# Fitting a minibinder to a basic face of a HIRAN domain

The site on this HIRAN domain-containing protein from Micrococcaceae posed a problem of charge. It was crowded with lysines and arginines, with a leucine and a tryptophan exposed among them. A binder had to accommodate long, flexible, positive side chains while covering the nonpolar surface between them.

Target sequence: MKSYRAGYVSAESAKEHLVPGPDGRPPLRLVSSNNGLDLALPSGQLVDYKTLALRHFSIFAFRVVGTGYYDDEDKPRRFRNGQRLGILREPGNEYDPNAVALTAGRPAAKIGYVNKQRAKWVAEMLDSGQELSAIVIQTKSSPRALITTPEMLEYLQRD

The starting design was a 65-residue minibinder with three helices, the first of which made most of the contacts.

Starting sequence: MTEEELYDDLLDAMEVFYVQGFSPKKIAELAFKELLKDSGFKDYEIFKKIYKKALKYFLKEVKNE

Backbone model:
Amino acid sequence: MKSYRAGYVSAESAKEHLVPGPDGRPPLRLVSSNNGLDLALPSGQLVDYKTLALRHFSIFAFRVVGTGYYDDEDKPRRFRNGQRLGILREPGNEYDPNAVALTAGRPAAKIGYVNKQRAKWVAEMLDSGQELSAIVIQTKSSPRALITTPEMLEYLQRD
Amino acid sequence: MTEEELYDDLLDAMEVFYVQGFSPKKIAELAFKELLKDSGFKDYEIFKKIYKKALKYFLKEVKNE
Repeated sequence: MKSYRAGYVSAESAKEHLVPGPDGRPPLRLVSSNNGLDLALPSGQLVDYKTLALRHFSIFAFRVVGTGYYDDEDKPRRFRNGQRLGILREPGNEYDPNAVALTAGRPAAKIGYVNKQRAKWVAEMLDSGQELSAIVIQTKSSPRALITTPEMLEYLQRD
Repeated sequence: MTEEELYDDLLDAMEVFYVQGFSPKKIAELAFKELLKDSGFKDYEIFKKIYKKALKYFLKEVKNE
């Protein structure tokens, strides 16, 4: 599947394109694009990660914040599109009881946090026992990641 | 914080408030207050411009729910 077709579906029509199939899964795949990884329909049109209807499938995009705090001055950490991130709930975080840290590497090291606005929602899912997986989707000046269930992520990454 | 980052965070806030069950009017009020406080964004006129853009996008999606 090609990573580009001219544009994104409109905000007004996005829900109409996200009809679940018989297995309850959306008609979406992760594809490479000029912006990193995007969600593509079978038509090749893209679905913006801010599309409200994605919540029905537990698909959330978020800004990775605090990354500069963890950079090595001589060798800043570089994110790769498709890179898996570890998720570490920090209910004792002195700045935010909803804090959700992100880790990378072997050994795993903290590389940033889920942005404050999204963190409460993600924390509630983790605290309820929901298993989640995260993957880098955009690496420009403000890295973005997608978080979803492990099963949905495997589905979205299918060929 | 860049304008793109503010826009992203505003939309995240609006979605989270929506899931929590707030009305569109209350969501608009809460998102404005939260991000004005939390963003550290210094240019109030630019903040209002980005906020209006985010709210317009969000309300279009809510109408199609």

All structures and effects on binding described here were predicted by a model, not measured. Each trial was built on the current lead, the best design up to that point, and compared with it.

## Trial 1: E5D

Binder E5, in the first helix, formed a salt bridge with target R63 and a hydrogen bond with target S142. With aspartate there, the design ranked better and became the current lead. D5 gave up S142 but bridged both R63 and R144, while binder E4 gained contacts with target K140 and R144. The shorter side chain probably placed its charge where the two arginines could share it.

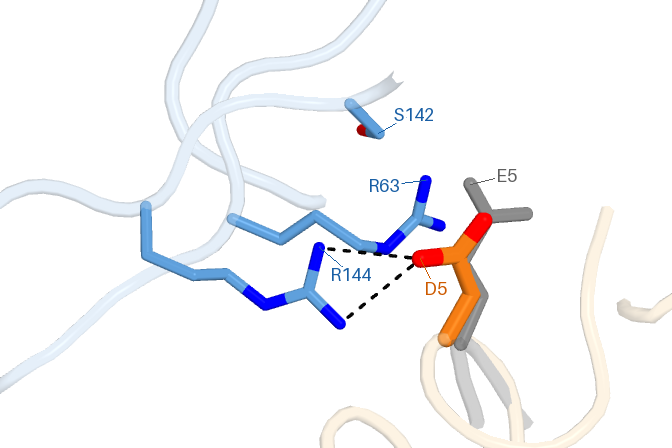
E5D is shown with target R63, S142 and R144, with the old side chain gray, the new one orange and target residues blue, as in all close-ups. In every panel, a dashed line is a polar contact in that particular model; the text goes by what most predictions agree on, which may be fewer bonds.

## Trial 2: D9L/E15I/V16Y

Along the first helix, binder D9 paired with target R63 and hydrogen-bonded to N115, binder E15 lay against target L52 and paired with R118, and binder V16 grazed target Q117 and W121. The variant ranked far worse. All three new side chains packed against the target, with Y16 reaching K120 and W121, but the polar bonds of D9 and E15 vanished, as did the bridge from binder D5 to target R144. Nonpolar contact probably could not replace that charge pairing, though no swap was isolated.

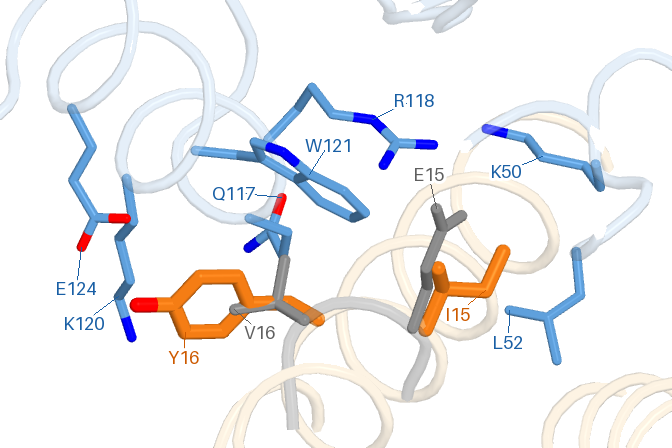
E15I and V16Y are shown near target L52, R118, K120 and W121.

## Trial 3: E15T

Threonine alone replaced binder E15, the partner of target L52 and R118. The ranking held about level, and the lead was kept. T15 lost the salt bridge but packed against L52 and target W121. That bridge therefore seemed dispensable, perhaps because binder D12 also paired with R118.

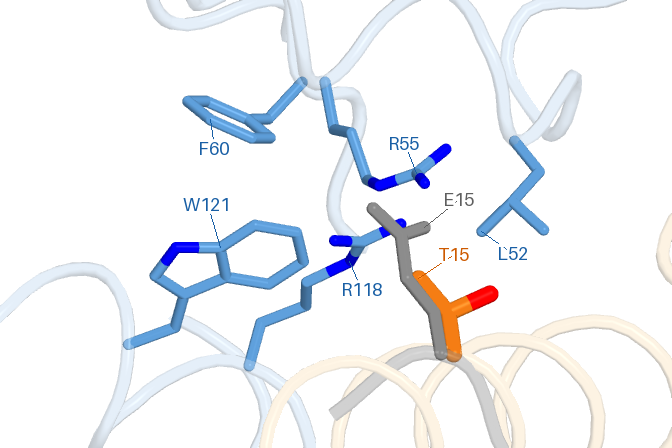
E15T is shown among target L52, R55, F60, R118 and W121.

## Trial 4: D8E

Binder D8 rested against target K50 and formed a salt bridge with target R144. Lengthening it to glutamate made little difference to the ranking. E8 kept both contacts, although binder E4 lost some of its own. Either acid apparently suited these flexible partners.

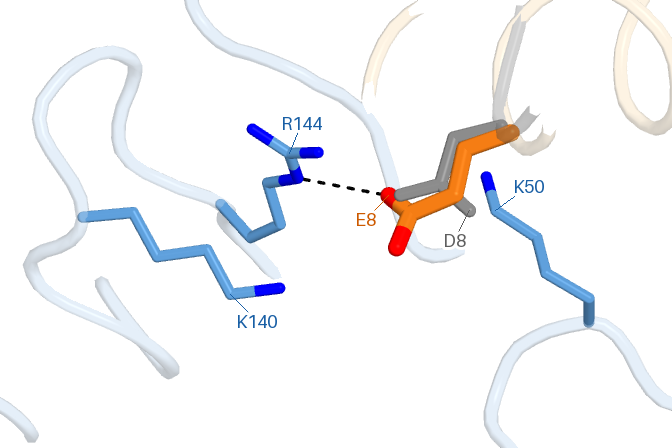
D8E is shown with target K50, K140 and R144.

## Trial 5: A13S

Binder A13, in the middle of the first helix, touched target Q117. The serine variant ranked about the same. S13 made the same contact and gained no hydrogen bond, so its hydroxyl seemed to be tolerated without contributing.

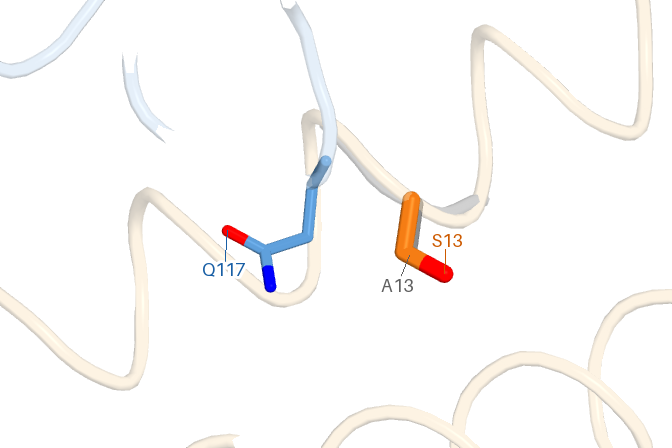
A13S is shown beside target Q117.

## Trial 6: D8N/Y18N/Y57M

These swaps neutralized binder D8, the partner of target K50 and R144, and removed two tyrosines. Binder Y18 had lain against target L52 and R55, and binder Y57, in the third helix, against target A11. The result ranked far worse, and the model could not place the binder reliably. Losing a charge and two rings may have removed too much support, but the swaps could not be judged separately.

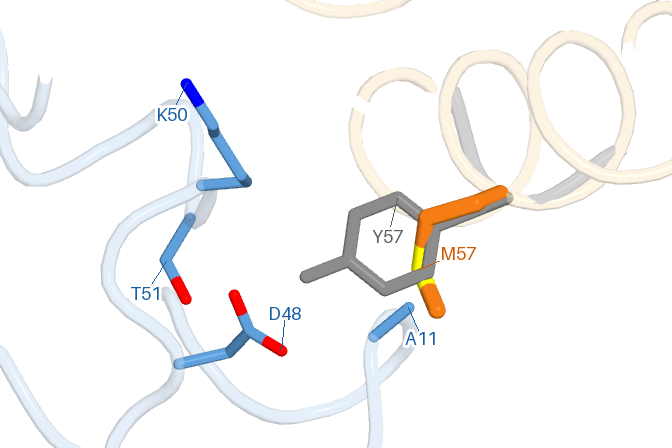
Y57M is shown laid onto the lead's pose, near target A11, D48, K50 and T51.

## Trial 7: D12R/V19I/K60R

Binder D12 bridged target K50 and R118 and hydrogen-bonded to N115. Binder V19 touched target W121, and binder K60 touched target A11 and paired with target E12. Together the swaps ranked far worse, leaving no dependable binding geometry. D12R was the likeliest cause, since it put a long positive side chain between positive target residues, although the two milder swaps could have contributed.

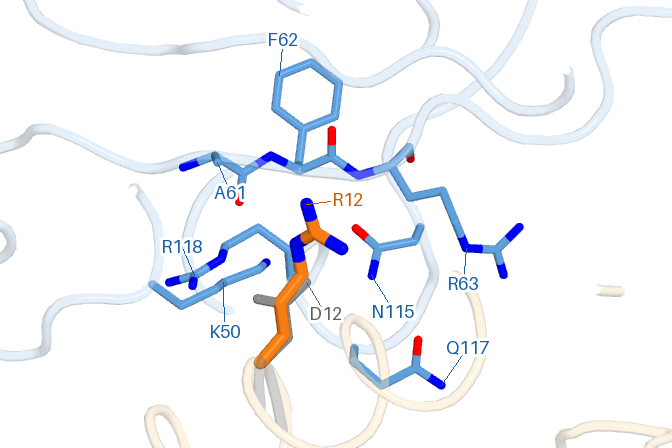
D12R is shown laid onto the lead's pose, among target K50, R63, N115 and R118.

## Trial 8: D9E/E15D/E65K

Binder D9, paired with target R63, was lengthened, and binder E15, paired with target R118, was shortened. Binder E65, the terminal residue, had touched target L52 and formed a salt bridge with R55. This combination ranked far worse. E9 still bonded to target R63 and N115, and D15 bridged both R55 and R118, but K65 brought a positive charge close to R55. Repulsion was a plausible cause, as was strain from resizing the acids.

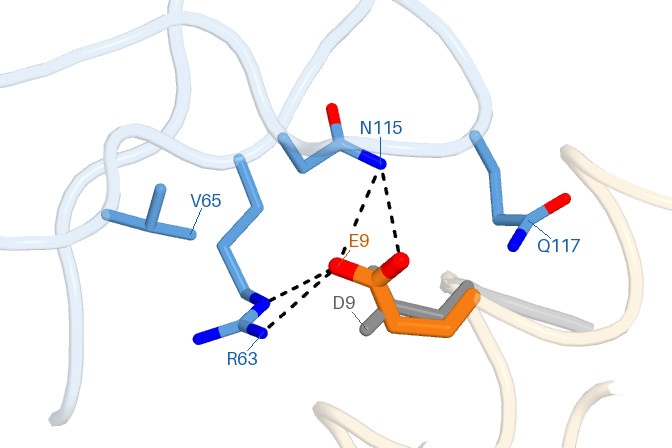
D9E is shown with target R63, V65, N115 and Q117.

## Trial 9: E34A

Binder E34, in the second helix, only brushed target Q117 and K120. Trimming it to alanine left the ranking essentially unchanged. A34 made no lasting contact with the target, which suggested that the glutamate had contributed little.

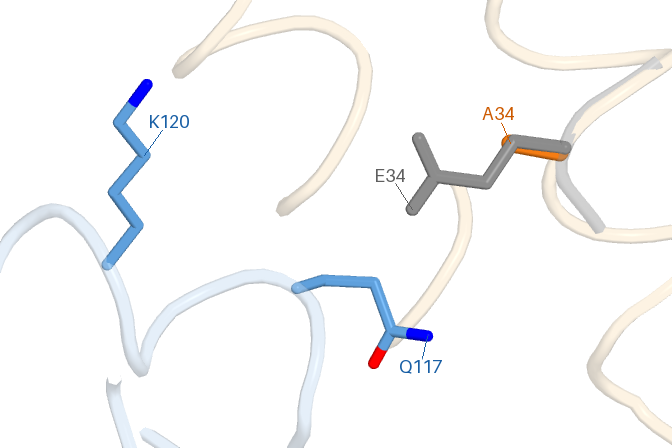
E34A is shown near target Q117 and K120.

## Trial 10: E4K/D5E/E65W

Binder E4 paired with target K140, binder D5 with target R63 and R144, and binder E65 with target R55. The variant ranked worse. K4 sat near the like charge of R144, E5 returned to its original contacts with target R63 and S142, and W65 kept only a backbone hydrogen bond to target K15. Undoing E5D probably explained some of the decline, and lost charge pairing at both ends of the binder may have added to it.

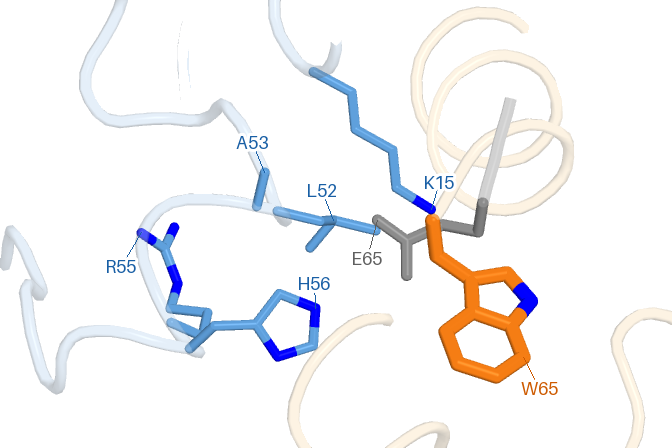
E65W is shown near target K15, L52, R55 and H56.

## Trial 11: Y18W

Binder Y18, lying against target L52 and R55, was swapped for a larger aromatic residue. The two designs ranked about equally. W18 only skimmed R55, while binder V16 settled against target W121. The tyrosine's exact contacts did not appear essential with another ring in its place.

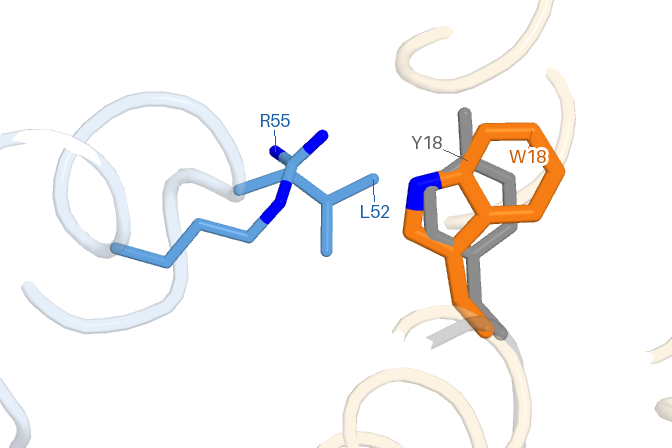
Y18W is shown beside target L52 and R55.

## Trial 12: D12F/E15Q/Y57R

Binder D12 had bridged target K50 and R118, binder E15 had also paired with R118, and binder Y57 had touched target A11. The design ranked worse. The binder shifted, with F12 packing against target R55, F60, R118 and W121, Q15 hydrogen-bonding to R55 and the K50 backbone, and R57 staying against A11. Binder E4 lost its hold on target K140 and R144. Removing both acids that faced R118 may have freed the first helix to slide into a less favorable position.

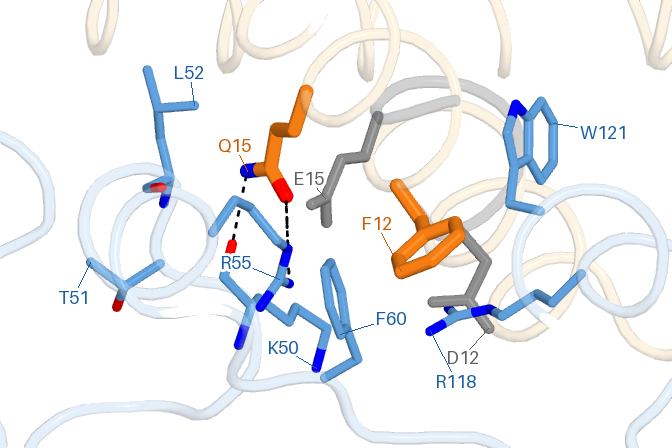
D12F and E15Q are shown among target K50, L52, R55, F60, R118 and W121.

## Trial 13: V16W/Y57R/N64Y

Binder V16 barely reached target Q117 and W121, binder Y57 touched target A11, and binder N64 hydrogen-bonded to the backbone of target E12. The variant ranked better, and all three swaps were carried into the current lead. W16 packed against target K120 and W121, R57 formed a salt bridge with target D48 and lay along K50, and Y64 rested on E12 without the hydrogen bond.

Broader nonpolar contact and a new charge pair plausibly helped, but no swap could be credited alone. An aromatic at position 16 and Y57R had each appeared in a poorer variant, in trials 2 and 12 respectively. Here, unlike there, the first helix kept its acids.

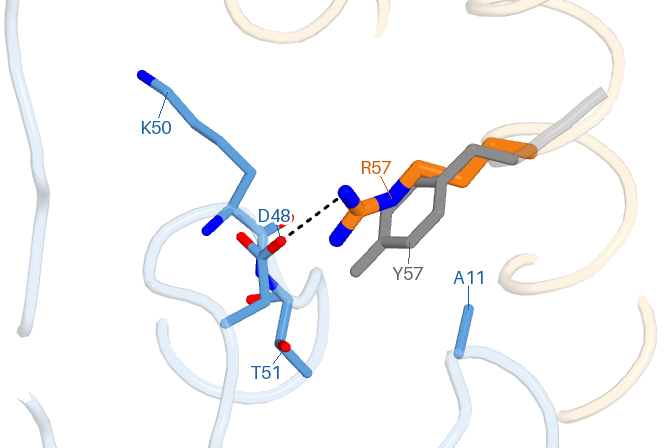
Y57R is shown with target A11, D48, K50 and T51.

## Trial 14: F17Y/L35A/K53E

Binder F17 and K53 had only glancing contact with target K120 and M1 respectively, while binder L35 packed against target Q117. The ranking scarcely moved. Y17 gained a hydrogen bond to K120, A35 lost steady contact, and E53 stayed marginal. Either these positions mattered little or a gain offset a loss.

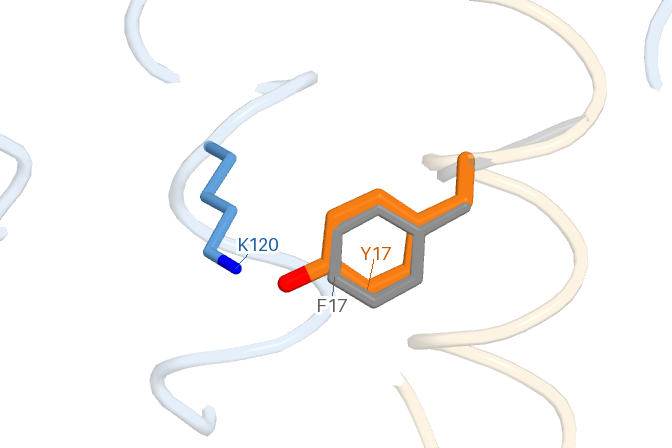
F17Y is shown beside target K120.

## Trial 15: E4V/E34R/K53E

In the current lead, binder E4 touched target M1 and paired with K140, binder E34 paired with target K120, and binder K53 grazed target M1. The variant ranked on a par with it. V4 barely met target R144 and E53 had no lasting partner, but R34 and binder D38 hydrogen-bonded to target Q117. The lost salt bridges were probably peripheral, or were offset by the new bonds.

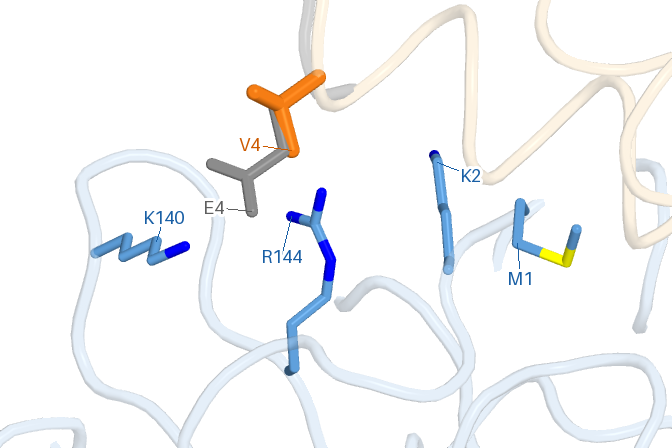
E4V is shown near target M1, K2, K140 and R144.

## Trial 16: E4M/Y7F/Y18M

Binder E4 contacted target M1 and K140, binder Y7 had no persistent target contact, and binder Y18 touched target L52. The three swaps ranked far worse, and no reliable pose emerged. Since a nonpolar residue at position 4 had been tolerated in trial 15, losing the ring at 18 seemed the likelier cause, though Y7F could not be excluded.

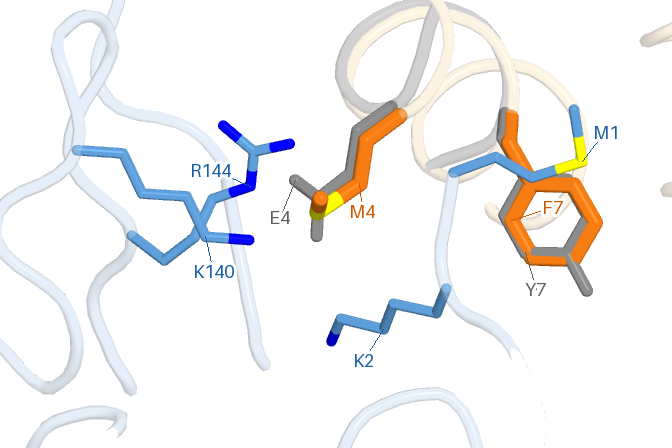
E4M and Y7F are shown laid onto the lead's pose, near target M1, K2, K140 and R144.

## Trial 17: E4F

Phenylalanine alone replaced binder E4, which lay against target M1 and paired with K140. The design ranked about the same. F4 lost those contacts and only brushed target R144, a direct indication that the K140 salt bridge added little to predicted binding.

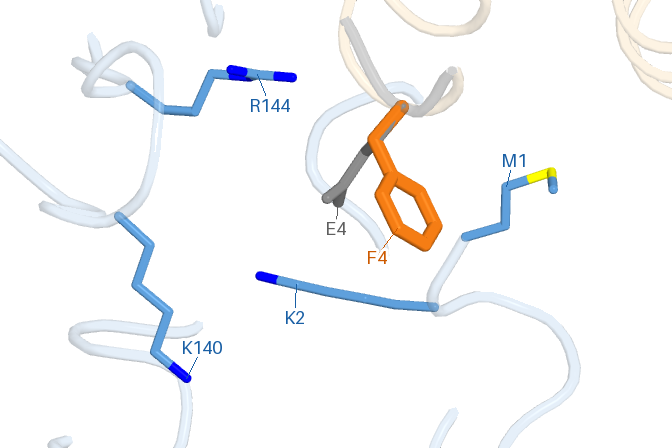
E4F is shown near target M1, K2, K140 and R144.

## Trial 18: Y18D

Binder Y18, resting against target L52, was swapped for aspartate. This single change ranked far worse, and the model could no longer settle on a pose. Asparagine and methionine here had accompanied similar collapses, whereas tryptophan was tolerated, so the position appeared to need an aromatic ring. The contacts did not explain why, since the L52 contact had disappeared harmlessly in other trials. The ring may have supported the binder's own helix packing.

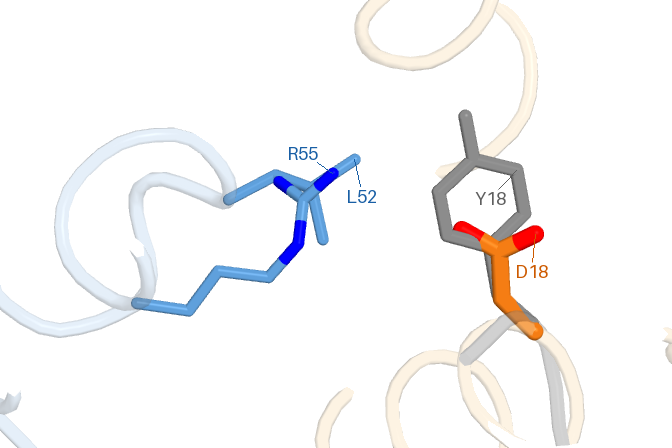
Y18D is shown laid onto the lead's pose, near target L52 and R55.

## The final design

The best design overall came from trial 13 and carried E5D/V16W/Y57R/N64Y. It ranked far better than the start, and its interface was predicted with confidence.

Final sequence: MTEEDLYDDLLDAMEWFYVQGFSPKKIAELAFKELLKDSGFKDYEIFKKIYKKALKRFLKEVKYE

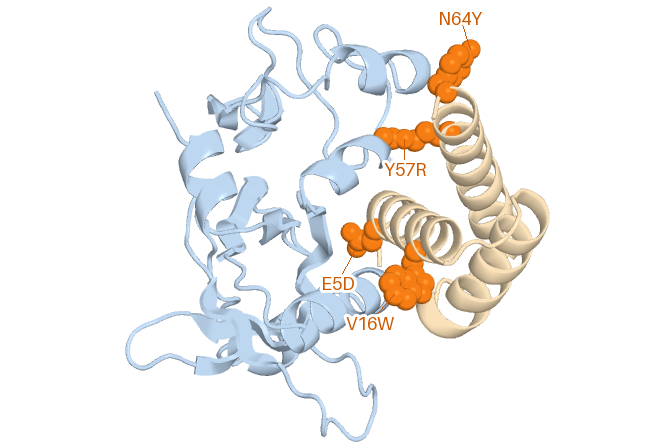
The final complex is shown with the target pale blue, the binder pale orange and the side chains that differ from the start as orange spheres.

## What this target wants from a binder

The predictions favored an acidic stripe along the binder's first helix, with D5, D8, D9 and D12 facing target K50, R63, N115, R118 and R144. Aspartate was preferred to glutamate at position 5, while either served at 8. Every variant that changed D9 or D12 ranked lower, though always alongside other swaps.

Further along that helix, the predictions favored an aromatic residue at binder position 18, near target L52. The best design also laid W16 against target K120 and W121, R57 against target D48 and Y64 against target E12, a set supported only as a group. Binder F58 and E61 met target L52 but were never varied. Binder positions 4, 13, 15 and 34 each accepted a lone swap with little effect.

The changes to avoid, by these predictions, were removing the ring at 18, trading several first-helix acids for uncharged residues, and probably placing positive charges at binder positions 12 or 65, beside the target's own lysines and arginines.